Student: What chemical problem does this site pose?

Tutor: The target, a lipocalin/cytosolic fatty-acid binding domain-containing protein from unclassified Elusimicrobiota, presents aromatic loops flanked by lysines. A binder has to cover greasy rings while accommodating positive charges beside them. Every structure here, and every gain, loss or lack of change, is a computed estimate rather than a measurement.

Student: These are the starting sequences.

Target: MKTMFAVFLLSLALNFSYAEMAEMKTVDSVDLNRYLGKWYEIAKYPNWFEKNLTAVTAAYSLRDDGKIKVLNAGRKGSPDGKEKTALGKAWVADKKTNAKLKVQFFWPFSGNYWIIELGSNYEYAVVGEPKRKYLWILGRTPEMNEKLYNELLKRIEKHGYDLNKIEKTFYSRVN

Minibinder, 75 residues: MSFEDFSEETLIAILARMIGVLGGFDLTDEQEERIKEINAQTSYTEDDLEVVAEILEENPDGLEGFLELMEEYLR

Folding the sequences together gives this model.
């Protein structure tokens, strides 16, 4: 069984792809204390770890070790579905800007968390990563002004993202 | 570092933790309970490995995601 399990994983690992790497620009500076708190996911690139989640949020707070506590939450299937939470941590990878972070939910993997757009009052953020595989548009409320959203899409396209892939996150009906 | 630097027990632990933490796996109630049990363990039976493998086969996007994480880690 151990040999069969290892063979199974190795047979699937034979697939790899070429990646053209053009370095993505982040914002010039982030005050991490102002970045903390709750963020609502407004839209994203579809990804496998959010596949069945709605009403997605991320809450950031300071840990005793100086890293950032990450609490992601979502609702399965619909906004009134079962809550699913994931606890992780984040840390700054580039102290020149504080705009490139690493995020870890389980050892040994970490992901790149690059803040590529940020409102001057920290009212919105756009998060990407250098391969342009993932993208999040974040707001401090579950709704975002349509004019602002459309302007952010134009900036996101200039960062090299395909706007046709972006999906808005579903929340409860707002009257 | 190479893929073979991870023991099978370590890989099972990582996979079971990933399945339990991330929302991209469509689990039956039985599978959910089995993953909770597996994540409380430090050693694994043949049946535990079969449960993990079955979930990965039923959730190909999650398996592909794991392989990409591993490839990037080993780079």
């Amino acid at each position: 069984m151990k040999t069969m399990f290892a063979v199974f994983l190795l047979s699937l690992a034979l697939n790899f792809s070429y990646a053209e790497m053009a370095e993505m620009k982040t914002v010039d500076s982030v005050d991490l204390n102002r970045y903390l708190g709750k963020w609502y996911e407004i839209a994203k690139y579809p990804n496998w770890f959010e596949k069945n989640l709605t009403a997605v949020t991320a809450a950031y707070s300071l840990r005793d070790d100086g890293k950032i506590k990450v609490l992601n939450a979502g609702r399965k299937g619909s906004p009134d579905g079962k809550e699913k939470t994931a606890l992780g941590k984040a840390w700054v990878a580039d102290k020149k800007t504080n705009a490139k972070l690493k995020v870890q939910f389980f050892w040994p993997f970490s992901g790149n968390y690059w803040i590529i757009e940020l409102g001057s009052n920290y009212e919105y953020a756009v998060v990407g990563e250098p391969k342009r595989k993932y993208l999040w548009i974040l707001g401090r409320t579950p709704e975002m002004n349509e004019k602002l959203y459309n302007e952010l899409l134009k900036r996101i396209e200039k960062h090299g993202y395909d706007l046709n892939k972006i999906e808005k996150t579903f929340y409860s009906r707002v009257n | 570092m190479s893929f073979e630097d991870f023991s099978e027990e370590t890989l099972i632990a990582i996979l079971a933790r990933m399945i339990g933490v991330l929302g991209g796996f469509d689990l039956t109630d039985e599978q959910e309970e089995r993953i909770k049990e597996i994540n409380a363990q430090t050693s694994y039976t043949e049946d535990d490995l079969e449960v993990v493998a079955e979930i990965l086969e039923e959730n190909p996007d999650g398996l592909e995601g794991f392989l990409e994480l591993m490839e990037e880690y080993l780079r």

How do they meet?

Tutor: The binder's helix 1, the loop after it and helix 4 cover the target's W48, F49 and F106 through F109, while acidic binder residues pair with target lysines. Each mutant is compared with the parent, the best design so far.

Student: What does I14F/L22F do to the binder?

Tutor: Computed binding goes down sharply. Binder I14 in helix 1 rests against target F106, W107, P108 and F109, and loop residue L22 against target W48, F49 and F106. The mutant has no reliable placement. Rings may crowd these spots, but the swaps cannot be judged separately.

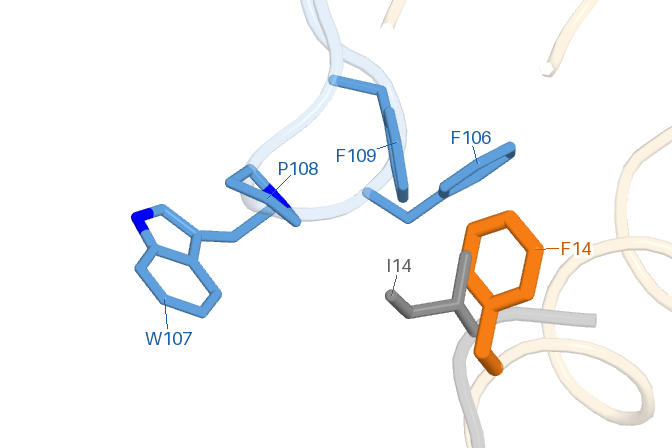
Binder swap I14F beside target F106, W107, P108 and F109, with the old side chain gray, the new one orange and target residues blue. Here and below, any dashes link polar atoms that lie close in one sampled model; the text goes by what most predictions agree on, which may be fewer bonds.

Student: What about L22V/F25L?

Tutor: It is far less likely to bind, by the model, and its position is uncertain. Both binder loop residues contact target W48 in the parent, so shrinking them may leave that ring poorly covered.

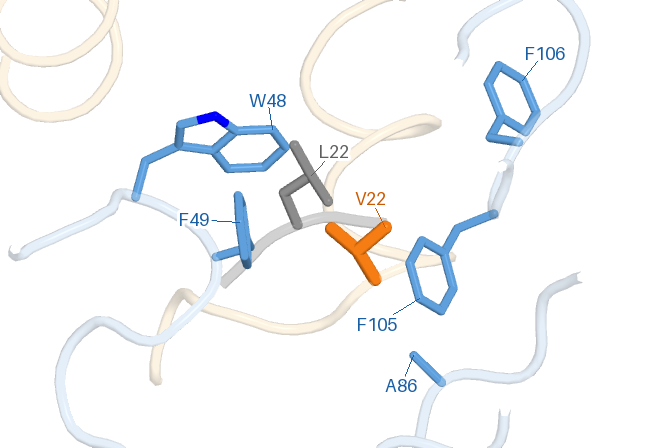
Binder swap L22V near target W48, F49, F105 and F106.

Student: And L22W/E46S?

Tutor: The calculation strongly disfavors it. Tryptophan adds bulk where binder L22 meets the target's rings, and serine shortens E46, which touches target M1 from helix 3. Without a dependable pose, the cause stays open.

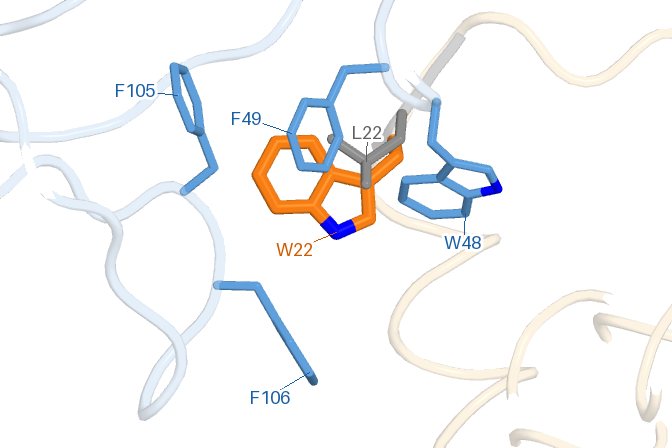
Binder swap L22W with target W48, F49, F105 and F106.

Student: How does G23T/E46F fare?

Tutor: It is computed to be very unfavorable, with no trustworthy pose. Binder G23 makes a backbone hydrogen bond with target F49, and threonine may resist the loop shape this requires. The ring replacing binder E46, by target M1, could also contribute.

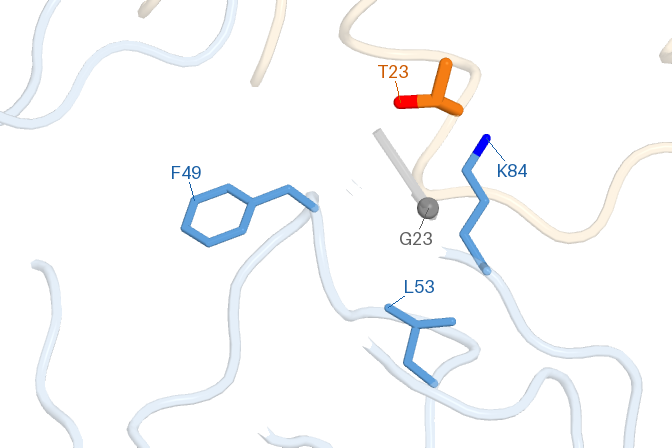
Binder swap G23T, laid onto the parent's pose, near target F49, L53 and K84.

Student: Suppose we make E8L/I14F.

Tutor: Computed binding falls steeply, and the model cannot place the binder firmly. In helix 1, E8 touches target K2 and hydrogen-bonds to the backbone of target T3, which leucine's side chain cannot do. Both mutants carrying I14F fare badly, casting suspicion on it without isolating it.

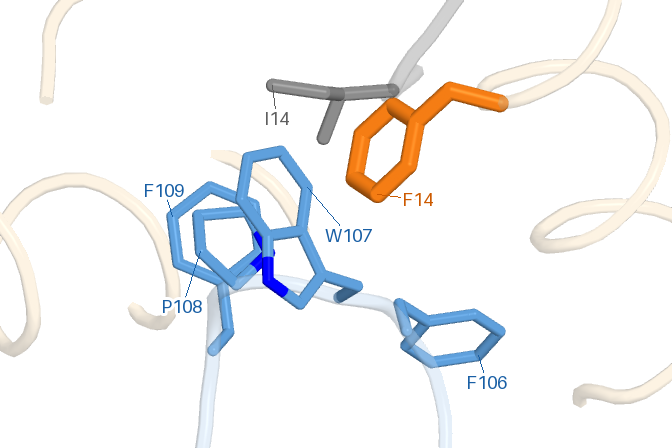
Binder swap I14F against target F106, W107, P108 and F109.

Student: What happens with I12V/G62Y?

Tutor: By the model, it is much less likely to bind. Binder I12 in helix 1 contacts target F5, and G62 in helix 4 only grazes target W48. Tyrosine may lack room there, though no clear pose emerges to check this.

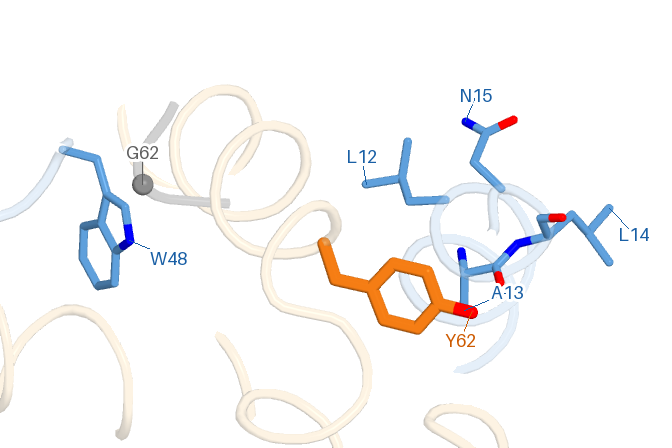
Binder swap G62Y, laid onto the parent's pose, near target W48 and L12 through N15.

Student: And L22V alone?

Tutor: It is heavily disfavored by the calculation, again without a credible pose. This swap alone is therefore enough to do the damage. Valine is shorter and branches next to the backbone, so it may fit target W48, F49 and F106 poorly or strain the loop.

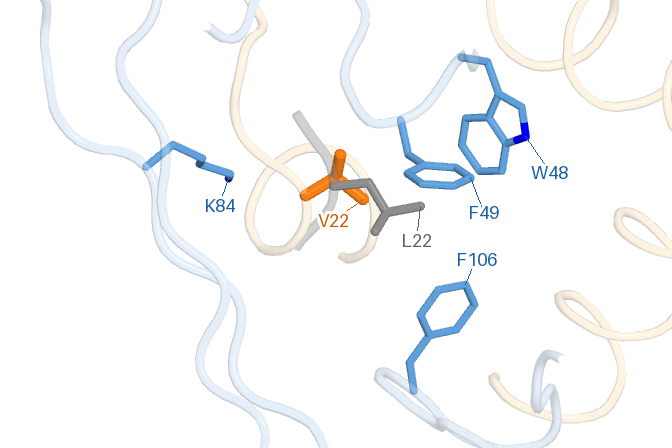
Binder swap L22V, laid onto the parent's pose, beside target W48, F49, K84 and F106.

Student: What does L69K do?

Tutor: Computed binding goes down. In helix 4, binder L69 contacts target W48 and F109, but lysine keeps only F109. Elsewhere, binder V21 gains target F105 and binder E8 loses target K2. A charged tip probably suits these rings poorly.

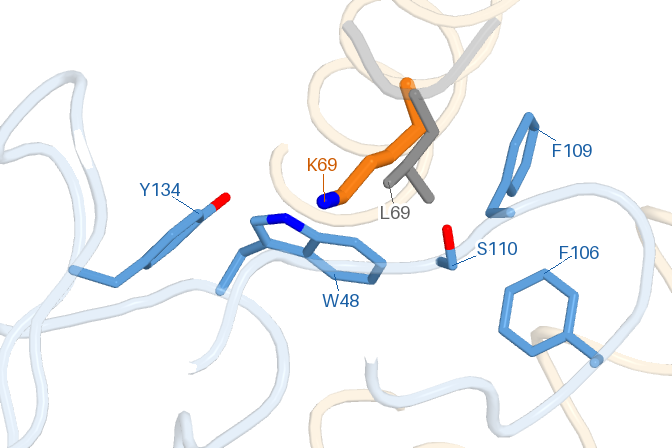
Binder swap L69K among target W48, F106, F109, S110 and Y134.

Student: How about R17Y/F66W?

Tutor: That pair is computed to be highly unfavorable. Binder R17 in helix 1 lies against target F106, and F66 in helix 4 against target F109. The new rings might crowd those neighbors, but the pose is too uncertain to tell.

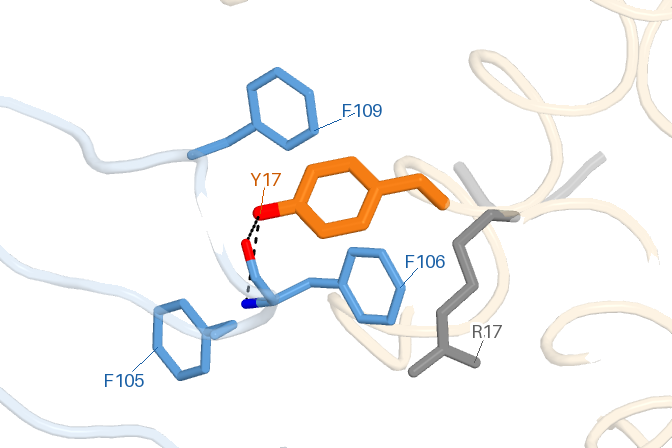
Binder swap R17Y near target F105, F106 and F109.

Student: And R17Q/L69M?

Tutor: It is more likely to bind, by the model, and becomes the parent. Binder Q17 keeps the contact with target F106, while M69 adds F106 to W48 and F109. Flexible, uncharged methionine plausibly fits between the rings, though either swap could be responsible. Binder V21 gains target F105, while binder F3 and E8 lose contacts near the target's N-terminus.

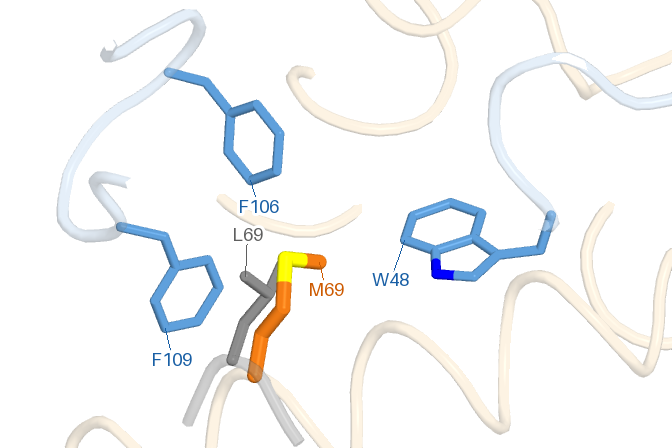
Binder swap L69M with target W48, F106 and F109.

Student: What comes of L22G/G24F?

Tutor: The calculation favors it, so both swaps are carried forward. The pose shifts, and binder F24 covers target W48, F49, F105 and F106, taking over the role of L22. Binder G22 forms a backbone hydrogen bond with target strand residue T85, and V21 reaches target A86. Backbone bonds from binder G20 to target K84, and from binder positions 23 and 24 to target F49, disappear. The swaps may cooperate, with glycine making room for the ring.

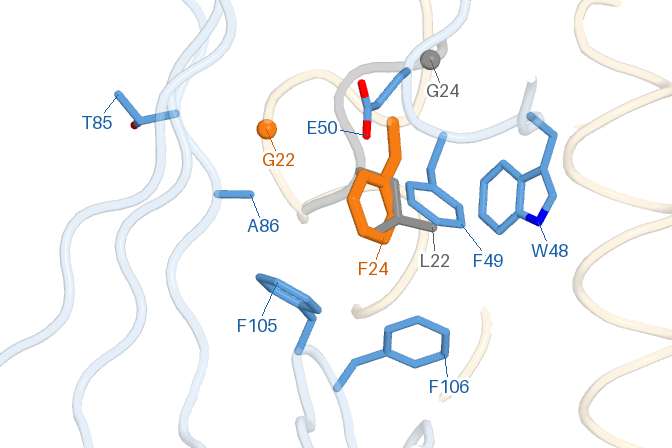
Binder swaps L22G and G24F near target W48, F49, T85, A86, F105 and F106.

Student: What about F24G/M69A?

Tutor: Computed binding drops a long way, and no convincing pose remains. Binder F24 and M69 together contact five target rings, sharing W48 and F106. Glycine and alanine presumably leave that surface largely bare.

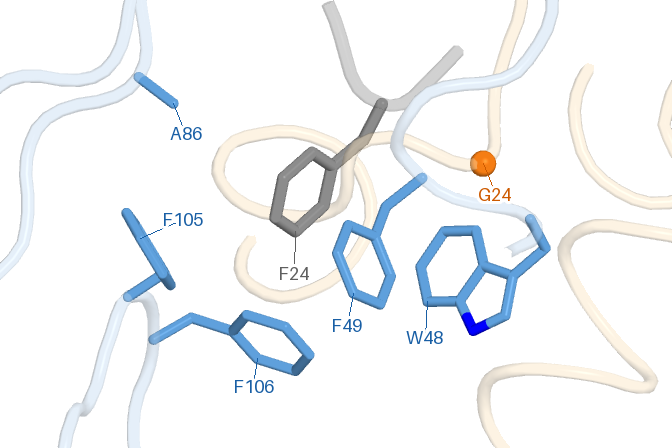
Binder swap F24G, laid onto the parent's pose, by target W48, F49, A86, F105 and F106.

Student: And L27D/D61I?

Tutor: It is computed to be unfavorable. Binder loop position 27 only brushes target K76 with either side chain. In helix 4, D61 gives up its salt bridge with target K51 for an isoleucine that hardly reaches target W48. The pose moves and binder F24 loses target F105 and F106, so both charge pairing and ring coverage may suffer.

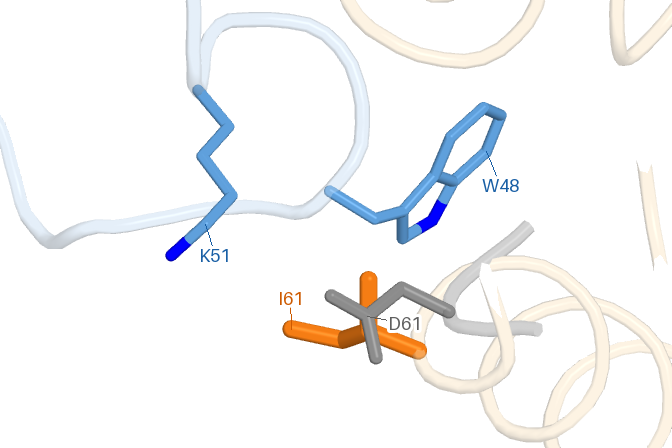
Binder swap D61I beside target W48 and K51.

Student: What does E9K do?

Tutor: Computed binding goes up, making this the new parent. Neither glutamate nor lysine at this helix 1 position touches the target consistently, so the contacts do not explain the gain.

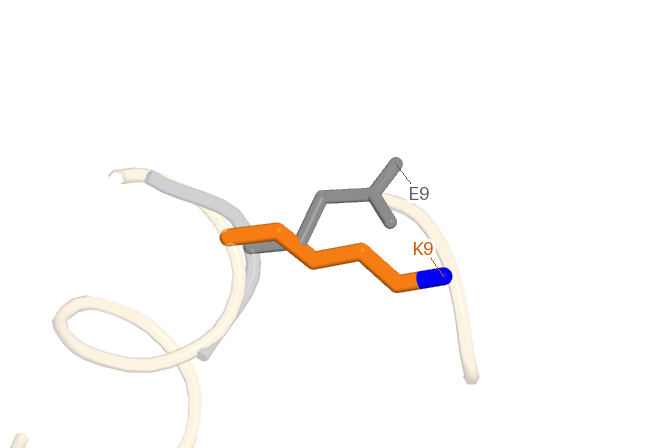
Binder swap E9K, with no target residue close enough to draw.

Student: How does I14D/G65Q fare?

Tutor: It is far less likely to bind, by the model, which finds no secure placement. Aspartate puts a charge where binder I14 meets target F106 through F109, probably a costly burial. Glutamine also adds bulk in helix 4, where G65 skims target W48.

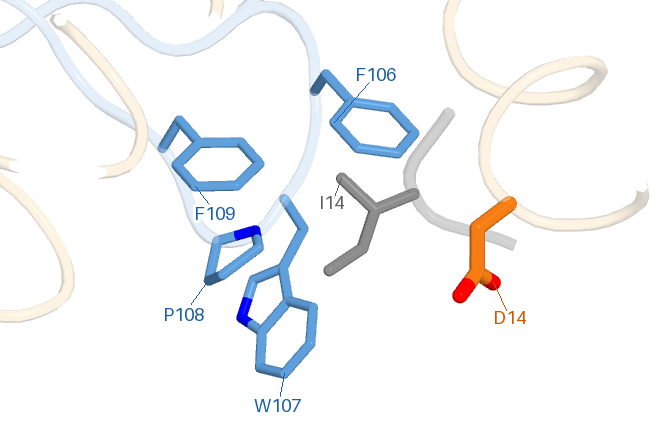
Binder swap I14D facing target F106, W107, P108 and F109.

Student: And G22F/M69A?

Tutor: The calculation disfavors it by a wide margin. Binder F22 trades the backbone bond with target T85 for contacts with F49, F105 and F106, while binder A69 keeps only target F109. In the shifted pose, binder D26 gains target K76, but binder T10 loses target W107 and binder F24 loses target F105. The added ring apparently does not offset the losses.

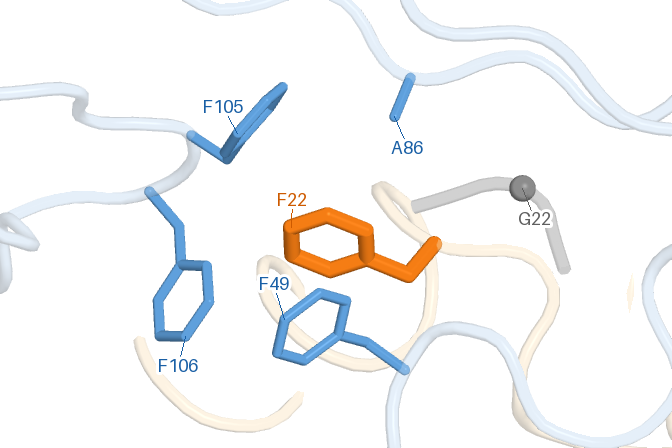
Binder swap G22F, with the old binder laid onto the new pose, near target F49, A86, F105 and F106.

Student: What about E72M?

Tutor: It is computed to be strongly unfavorable. Binder E72 in helix 4 forms a salt bridge with target K131, which methionine scarcely touches. The backbone bond to target T85 moves from binder G22 to G23, and binder F24 and D26 gain target A86 and K76, respectively. Losing the charge pair is the likeliest cause.

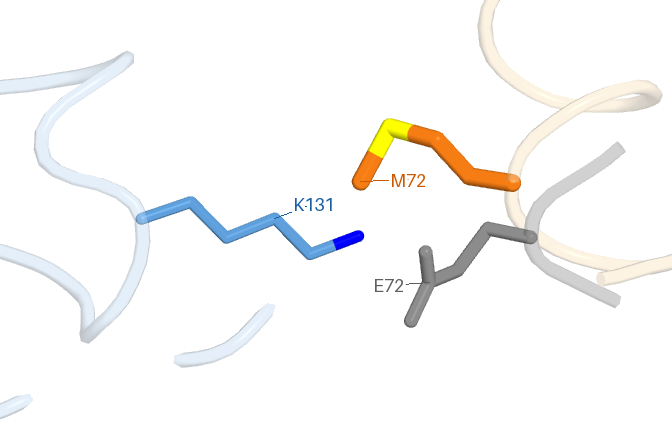
Binder swap E72M next to target K131.

Student: Which design is best overall?

Tutor: The one carrying E9K/R17Q/L22G/G24F/L69M. It is far more likely to bind than the start, by the model, and its predicted interface is confident.

Best design: MSFEDFSEKTLIAILAQMIGVGGFFDLTDEQEERIKEINAQTSYTEDDLEVVAEILEENPDGLEGFLEMMEEYLR

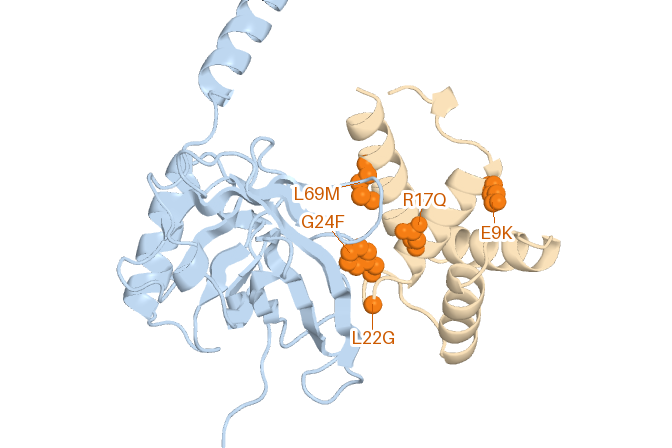
The whole final complex, with the target pale blue, the binder pale orange and side chains that differ from the start as orange spheres.

Student: So what does this target want from a binder?

Tutor: The predictions favor a hydrophobic center with an acidic rim. Binder I14 covers target F106 through F109, F24 offers a ring to target W48, F49, F105 and F106, and flexible M69 spans target W48, F106 and F109. Binder M18, V21, F25, F66, M70 and Y73 complete the center. With F24 present, glycine is favored at binder position 22, where the backbone bonds to target T85.

Around the rim, binder E72 pairs with target K131, D61 with K51, E68 with K133, D26 with K76, D29 with K82, and E32 with K82 and K84. Only E72 is tested alone. Lysine is favored at binder position 9 for unclear reasons.

The predictions argue against lysine at binder position 69, losing the acid at 72, and valine at 22 in the starting loop. On evidence from paired swaps only, they also discourage a ring or a charge at 14, a ring at 22, stripping the side chains at 24 and 69, and removing the acid at 61.